Residue Changes in a Nanobody Against a Putative Pterin-4-alpha-carbinolamine Dehydratase

The target is a putative pterin-4-alpha-carbinolamine dehydratase from Cystobacterineae.

Target sequence: MAYDRTLLTPQELQSFLAAHPQWRHEGEMLRRTYEAPSFLAGIEFVRRLAQVAEAHDHHPDIDIRWRKVSLALSTHDAGGITFRDPKLAAEADRLFAEVGSSEGPKGA

Starting nanobody, numbered sequentially along the chain: QVKLEESGGGLVQAGGSLRLSCAASERRVIRYNMAWFRQAPGAEREFVAVISADDGSTYYADSVKGRFTISRDNAKVTVYLQMNNLKREDTAVYFCAVTLFLSGYRDEERYLYWGQGTQVTVSS

Predicted complex (target, then binder):
Amino acid sequence: MAYDRTLLTPQELQSFLAAHPQWRHEGEMLRRTYEAPSFLAGIEFVRRLAQVAEAHDHHPDIDIRWRKVSLALSTHDAGGITFRDPKLAAEADRLFAEVGSSEGPKGA
Amino acid sequence: QVKLEESGGGLVQAGGSLRLSCAASERRVIRYNMAWFRQAPGAEREFVAVISADDGSTYYADSVKGRFTISRDNAKVTVYLQMNNLKREDTAVYFCAVTLFLSGYRDEERYLYWGQGTQVTVSS
Repeated sequence: MAYDRTLLTPQELQSFLAAHPQWRHEGEMLRRTYEAPSFLAGIEFVRRLAQVAEAHDHHPDIDIRWRKVSLALSTHDAGGITFRDPKLAAEADRLFAEVGSSEGPKGA
Repeated sequence: QVKLEESGGGLVQAGGSLRLSCAASERRVIRYNMAWFRQAPGAEREFVAVISADDGSTYYADSVKGRFTISRDNAKVTVYLQMNNLKREDTAVYFCAVTLFLSGYRDEERYLYWGQGTQVTVSS
């Protein structure tokens, strides 16, 4: 199977960034920092993201600082940002929305 | 440079059928979700249908459900819109468009490349 190393054109990259303004293009990577409602919510977000990353065989750099989870995405063997990177970024955003919105009641 | 070209529009009597096609100039488009929008005279452009690149799932505007069917042929890099039981309110210019992202698929601003449009006119 030919695995997709096709780089995004500058127009495709800008279309992604315009539609996803919390993502930025820095250091030849797509980057976003999420602030979870709790440390455990952040860990759950990472756990779900890891399952998606394994299923696609495409893995982000992940940095966890208490409630802040920072992702960085690129396709190193293609030398830049490919179709795989914004696809994973969009999945990450969807997963984070699920985890942040499902936070249980306080005081349990 | 991706170009999208619609065809198959025309004049048809109410209750009739038309099939629209949109062919893409580059194979990279098979990675895109493919959609149809339409714009009636004096109206804003509105979403009609989209078909997912990932699994072929389809989504429709309520006004066309049960009457329109979107499909794609990746070998020809082409998206189709089969329009049955046409009504006068279906009169519009129909545009094909493509996007990498299904989130917000009804929002025309999510679409990167657009065709020039093909006119569909439904008469009584």

The structures and the changes in binding described here are a computational model's predictions; none was measured.

1. The first variant combined R28M and Y32D in CDR1 with L112K in CDR3. After these replacements, the binder was predicted to lose affinity relative to the parent sequence, which was kept. In the parent, Arg28 formed a salt bridge with target Glu12, hydrogen-bonded to the backbone of Leu7 and lay against Phe83. Tyr32 hydrogen-bonded to Glu12 and touched Phe83, while Leu112 covered Gln11, Glu12 and Ser15. The variant could not be placed reliably, so its new contacts are unknown. Removing a positive charge and adding a negative one near Glu12 probably hurt, but the three changes were not separated.

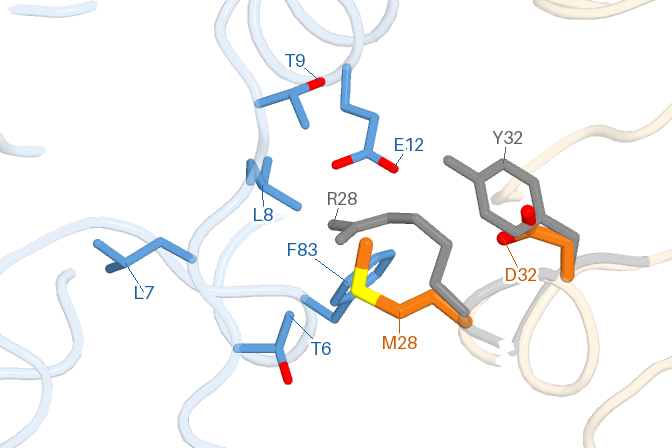
R28M and Y32D, with the variant laid onto the earlier design's pose: old side chains are gray, new ones orange, and target residues, including Glu12 and Phe83, blue. Throughout, dashed lines are the polar contacts of just the one model drawn; the discussion ignores those that don't recur across predictions.

2. The next variant carried a single CDR3 replacement, L100G. Upon this change, the complex was predicted to form less readily, and the parent sequence stayed in place. Leu100 had rested against Phe83, on a target helix. No dependable position was predicted for the variant, but glycine has no side chain with which to cover that ring, and the lost nonpolar contact is the likely reason.

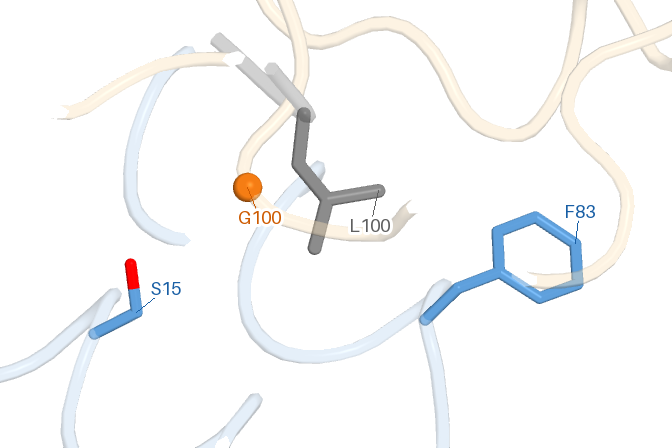
Close-up of L100G, with Ser15 and Phe83 of the target drawn.

3. L112T and Y113Q were then made together, at neighboring positions in CDR3. The prediction was parity in affinity with the parent sequence, so the variant was not carried forward. Leu112 had lain across Gln11, Glu12 and Ser15; Thr112 only grazed Ser15. Tyr113 had made light contact with Thr9, Gln11 and Glu12, and Gln113 held nothing steadily. Arg110 also lost its contact with Ala19. The contacts thinned without a predicted penalty, and they do not explain why.

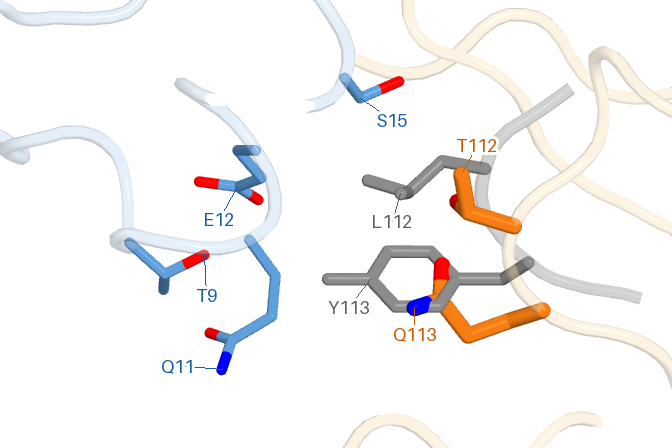
Close-up of L112T and Y113Q, with Thr9, Gln11, Glu12 and Ser15 of the target drawn.

4. This variant joined three CDR3 replacements: F101R, L112I and Y113F. Judged against the parent sequence, it was predicted to bind less well, and it was set aside. Phe101 had been in contact with Phe16, His20 and Pro86, while Leu112 and Tyr113 sat nearer Gln11 and Glu12. The model gave no trustworthy placement for the new side chains. A charged arginine is probably a poor substitute for an aromatic ring beside Phe16 and Pro86, though the share of each change is unresolved.

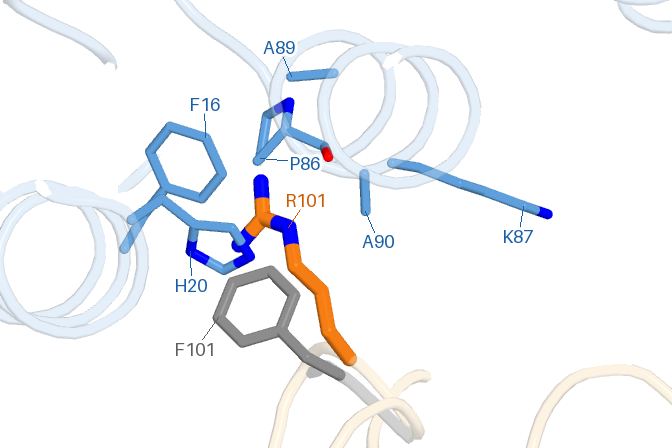
F101R, with the variant laid onto the earlier design's pose and target residues including Phe16, His20 and Pro86 drawn.

5. L100G returned, now paired with L112A. The binder was again predicted to be looser than the parent sequence, which remained unchanged. Leu100 had covered Phe83, and Leu112 had covered Gln11, Glu12 and Ser15. The variant's pose was too uncertain to read, but both replacements cut back nonpolar side chains, which probably reduced the buried surface. L100G had already been predicted to weaken binding alone; what L112A added cannot be told.

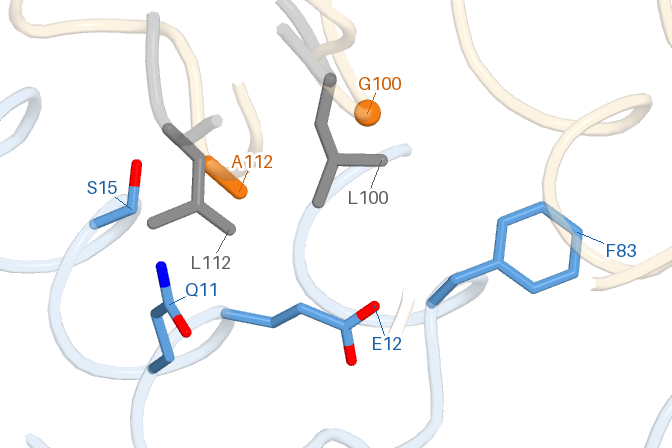
Close-up of L100G and L112A, with Gln11, Glu12, Ser15 and Phe83 of the target drawn.

6. R31H changed one residue in CDR1. This variant was predicted to bind the target more readily, and it became the new parent sequence. Arg31 had formed a salt bridge with Asp4, in a target loop, and lain against Asp4 and Phe83. His31 kept both neighbors, with a hydrogen bond to Asp4 in place of the salt bridge. Histidine thus preserved a polar link and contact with the ring, but these contacts alone do not explain the gain.

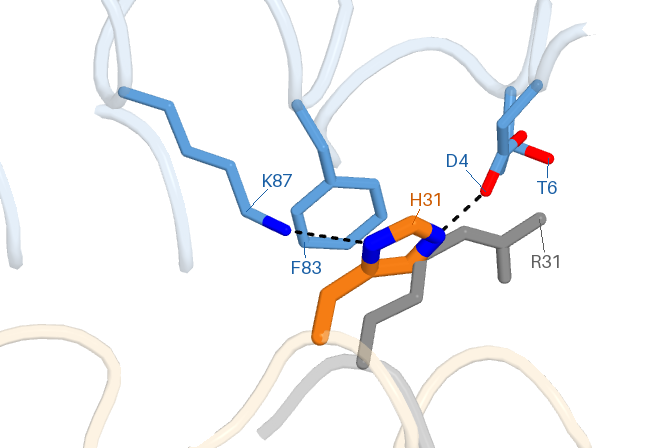
Close-up of R31H, with Asp4, Thr6, Phe83 and Lys87 of the target drawn.

7. Y32N, also in CDR1, was tested alone. With it, binding was predicted to be compromised, and the parent sequence with His31 was retained. Tyr32 had hydrogen-bonded to Glu12 and lain against both Glu12 and Phe83. Asparagine is polar enough to hydrogen-bond but has no aromatic ring, so lost ring contact is the likelier cause. The variant's own arrangement could not be predicted with confidence.

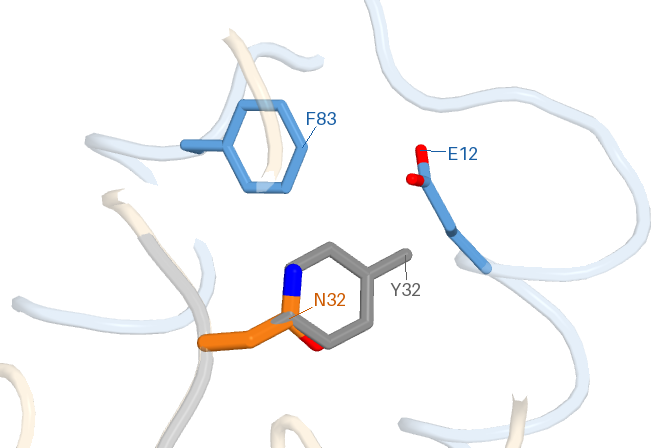
Y32N, with the variant laid onto the earlier design's pose and Glu12 and Phe83 of the target drawn.

8. Y32P in CDR1 was combined with L100Y and L112P in CDR3. After these replacements, a large loss in affinity was predicted relative to the parent sequence, which was kept. Tyr32 and Leu100 had both touched Glu12 and Phe83, and Leu112 had covered Gln11 and Glu12. No reliable pose emerged for the variant. Proline restricts the backbone, so two prolines may have disturbed the loops, but the design does not show which change mattered most.

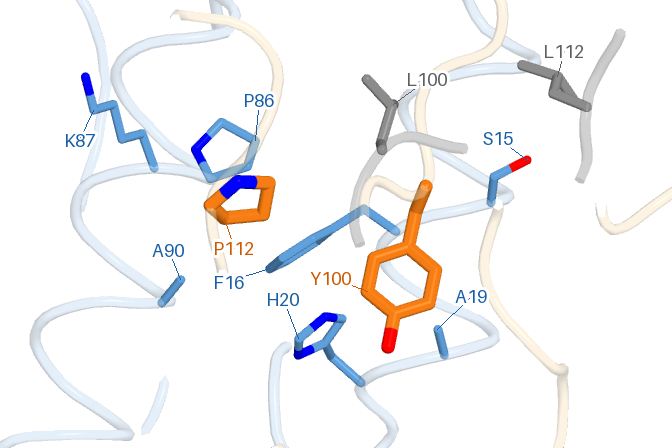
Close-up of L100Y and L112P, with target residues including Ser15, Phe16, Pro86 and Lys87 drawn.

9. H31G in CDR1 was joined by S103T and R110G in CDR3. Upon these changes, the complex was predicted to form far less readily, and the parent sequence stood. His31 had hydrogen-bonded to Asp4 and lain against Asp4 and Phe83; glycine removes that side chain altogether, a plausible source of the loss. Ser103 had no steady target contact, and Arg110 only brushed Ala19. The variant's contacts could not be assigned, and the three effects remain entangled.

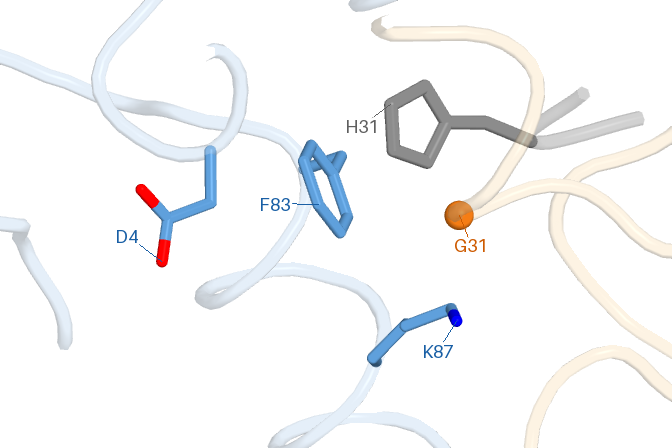
Close-up of H31G, with Asp4, Phe83 and Lys87 of the target drawn.

10. A53S in CDR2 and F101L in CDR3 were made together. The prediction was a large improvement in binding over the parent sequence, and both replacements were carried forward. Ala53 had made no steady contact, whereas Ser53 hydrogen-bonded to Lys87. Residue 101 moved from Ser15, Phe16 and His20 to Phe16, Lys87 and Ala90. His31 gained a backbone hydrogen bond to Lys87, and Leu100 reached Pro86. Arg28 gave up the Leu7 backbone and Phe83 but touched Thr6, while Tyr32 no longer lay against Glu12. Serine's added polar group probably suited Lys87, though the gain cannot be assigned to either change.

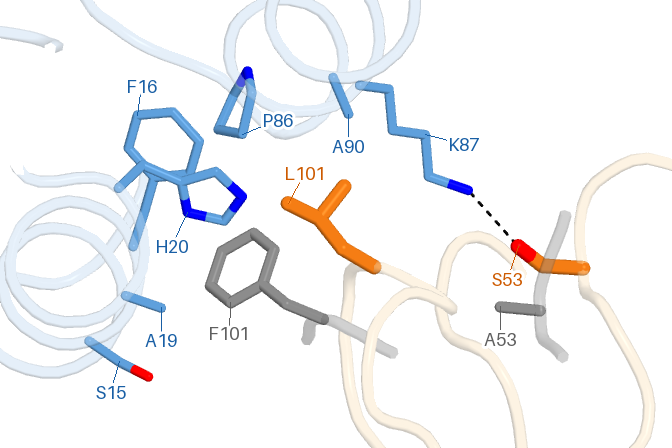
Close-up of A53S and F101L, with target residues including Phe16, His20, Lys87 and Ala90 drawn.

11. S53A and D54T in CDR2 were combined with L101V in CDR3. The binder was predicted to be looser than the parent sequence, which was retained. Ala53 lost the hydrogen bond to Lys87, and Thr54 replaced Asp54's salt bridge to the same lysine with slight contact at Lys87 and Glu91. Val101 turned to Ala19 and His20. The pose shifted: Arg28 and Tyr32 recovered earlier contacts, but His31's backbone lost Lys87 and Leu100 lost Pro86. Weaker polar and charged pairing with Lys87 is a likely contributor, not an isolated cause.

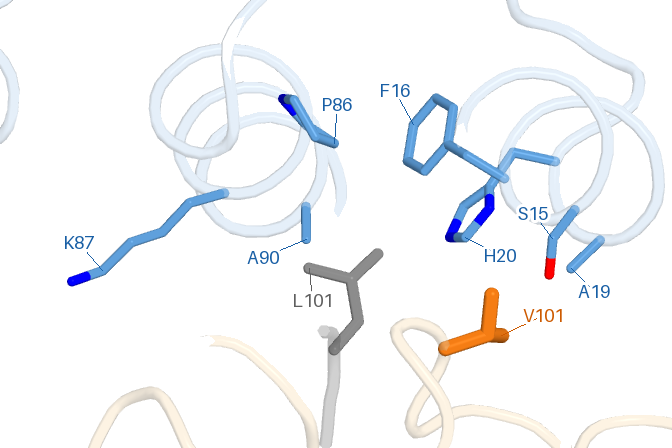
Close-up of L101V, with target residues including Phe16, Ala19, His20 and Lys87 drawn.

12. S53R altered CDR2 alone. This variant was predicted to bind the target far less readily, so Ser53 was kept. Ser53 had hydrogen-bonded to Lys87; Arg53 found no steady partner, and the binder settled in a different pose. Arginine is larger and carries the same charge as Lys87, so repulsion probably made the original arrangement unfavorable.

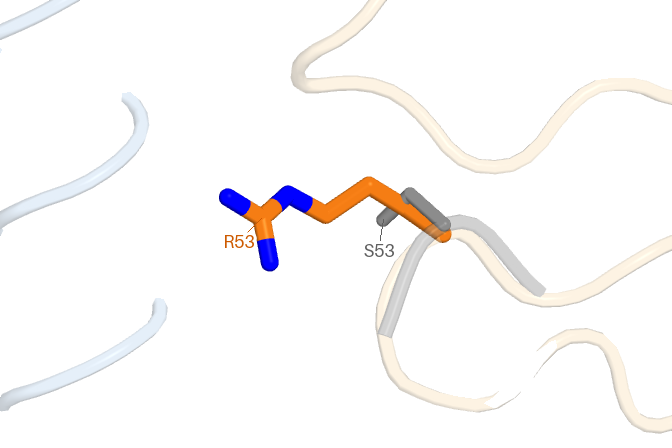
S53R, with the old binder laid onto the new pose and no target residue close enough to be drawn.

13. D54K reversed the charge at the next CDR2 position. With this single replacement, binding was predicted to be severely compromised, and the parent sequence was unchanged. Asp54 had formed a salt bridge with Lys87. Lys54 made only slight contact with Gln11 in a different pose. Two positive charges would repel where opposite charges had paired, a likely reason for the loss.

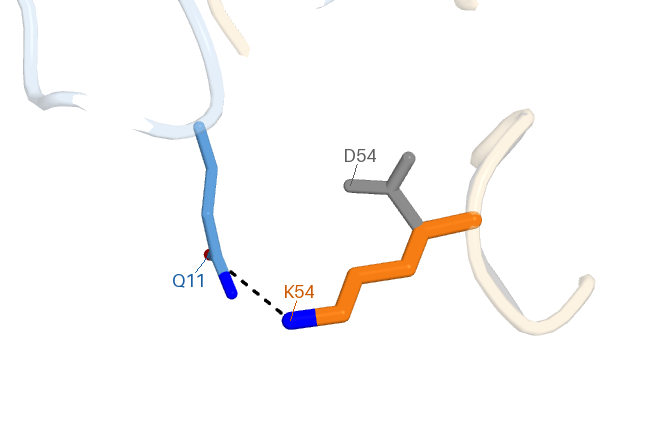
D54K, with the old binder laid onto the new pose and Gln11 of the target drawn.

14. Y32F in CDR1 was combined with S103E and L112V in CDR3. Judged against the parent sequence, the variant was predicted to bind better, and it became the new parent. Phe32 lost the hydrogen bond to Glu12 but lay against that residue. Glu103 hydrogen-bonded to His20, where Ser103 had held nothing steadily. Val112 covered Gln11 as well as Glu12, and its backbone hydrogen-bonded to Gln11. Leu100 also reached Leu8, Arg110 touched Ala19, and Tyr113 hydrogen-bonded to Thr9. The added polar contacts may have outweighed the one lost at position 32, but the contributions were not separated.

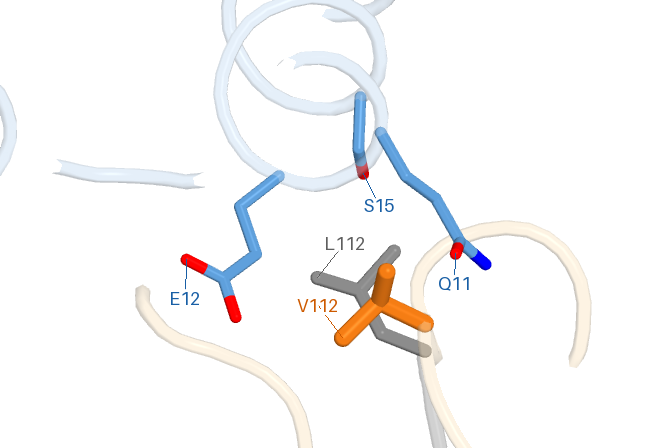
Close-up of L112V, with Gln11, Glu12 and Ser15 of the target drawn.

15. R28I, S53E and R110F brought together changes in CDR1, CDR2 and CDR3. After them, a large loss in affinity was predicted relative to the parent sequence, which was kept. Ile28 still touched Thr6 but, being uncharged, could not keep Arg28's salt bridge with Glu12, a probable cost. Glu53 formed a salt bridge with Lys87, yet Asp54 lost its own. Phe110 stayed against Ala19, Tyr113 gained contact with Gln11, and Leu100 left Lys87. The combined result does not rank these effects.

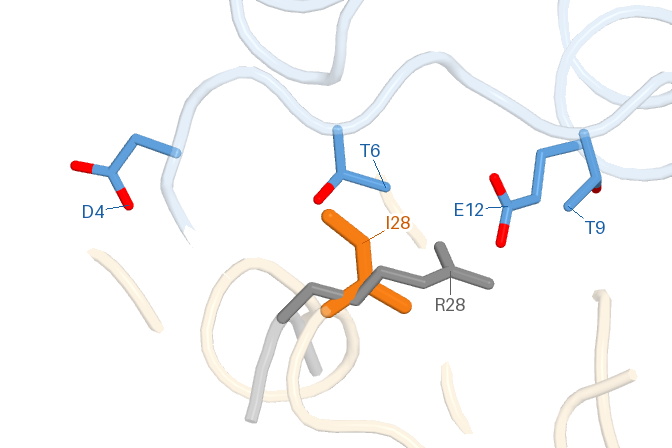
Close-up of R28I, with Asp4, Thr6, Thr9 and Glu12 of the target drawn.

16. S53E was tried again, this time with L100V and V112P in CDR3. The complex was predicted to form far less readily than with the parent sequence, which stayed. Glu53 again paired with Lys87 while Asp54 lost its salt bridge. Leu100 had touched Leu8, Phe83, Pro86 and Lys87; Val100 kept only Phe83, perhaps because its side chain is shorter. Pro112 retained the backbone hydrogen bond and contact with Gln11 but lost Glu12. Leu101 gained Pro86. No single replacement can be blamed.

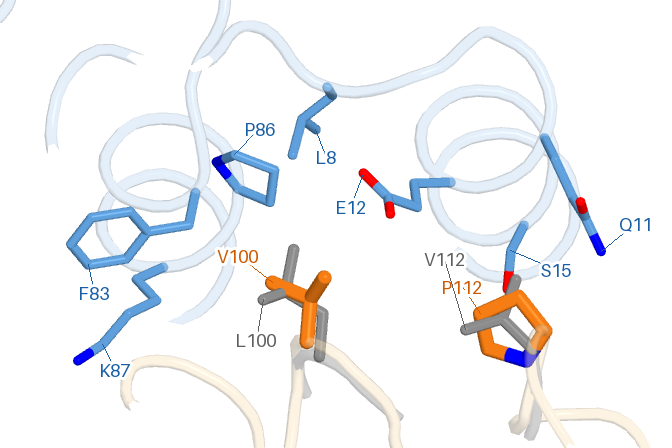
Close-up of L100V and V112P, with target residues including Leu8, Gln11, Glu12, Phe83 and Lys87 drawn.

17. L101F restored the starting residue at one CDR3 position. The variant was predicted to bind less readily than the parent sequence, so Leu101 was retained. Both side chains touched Phe16, but Phe101 exchanged Lys87 and Ala90 for Ala19 and His20. Leu100 also lost Pro86 and Lys87. The bulkier aromatic ring probably fitted this arrangement less well than leucine.

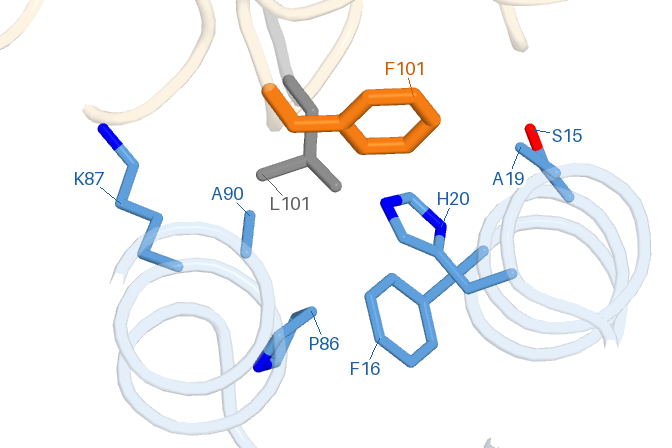
Close-up of L101F, with target residues including Phe16, His20, Lys87 and Ala90 drawn.

The best design overall was the parent established by Y32F, S103E and L112V, which also carried R31H, A53S and F101L. Its predicted binding was far better than that of the starting nanobody.

Final sequence: QVKLEESGGGLVQAGGSLRLSCAASERRVIHFNMAWFRQAPGAEREFVAVISSDDGSTYYADSVKGRFTISRDNAKVTVYLQMNNLKREDTAVYFCAVTLLLEGYRDEERYVYWGQGTQVTVSS

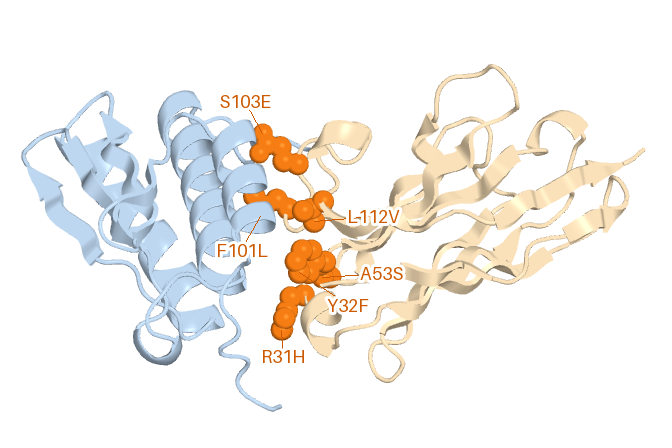
The whole final complex, with the target pale blue, the binder pale orange, and side chains that differ from the start shown as orange spheres.

For this target, the predictions favor a binder that engages Lys87 through CDR2 while covering the neighboring nonpolar surface with CDR3. Position 54 calls for a negative charge: Asp54 paired with Lys87, and D54K alone was strongly unfavorable. Position 53 suits a small polar residue such as serine. Arginine there should be avoided, and glutamate appeared only in losing combinations, where its new salt bridge came with the loss of Asp54's.

In CDR3, leucine is favored at both 100 and 101. L100G and L101F each weakened predicted binding on their own; valine at either position fared poorly only in company with other changes. Position 112 is less settled. Valine belonged to a favorable combination and threonine to a neutral one, while lysine, isoleucine, alanine and proline all appeared in losing ones. Glu103 is promising for its hydrogen bond to His20, but its benefit was never isolated.

In CDR1, His31 is favored over arginine near Asp4 and Phe83. Position 32 appears to want an aromatic ring: Y32N alone was unfavorable, whereas phenylalanine was accepted within an improved combination. Arg28 is worth keeping for its charge pairing with Glu12, although both of its replacements were tested alongside other changes.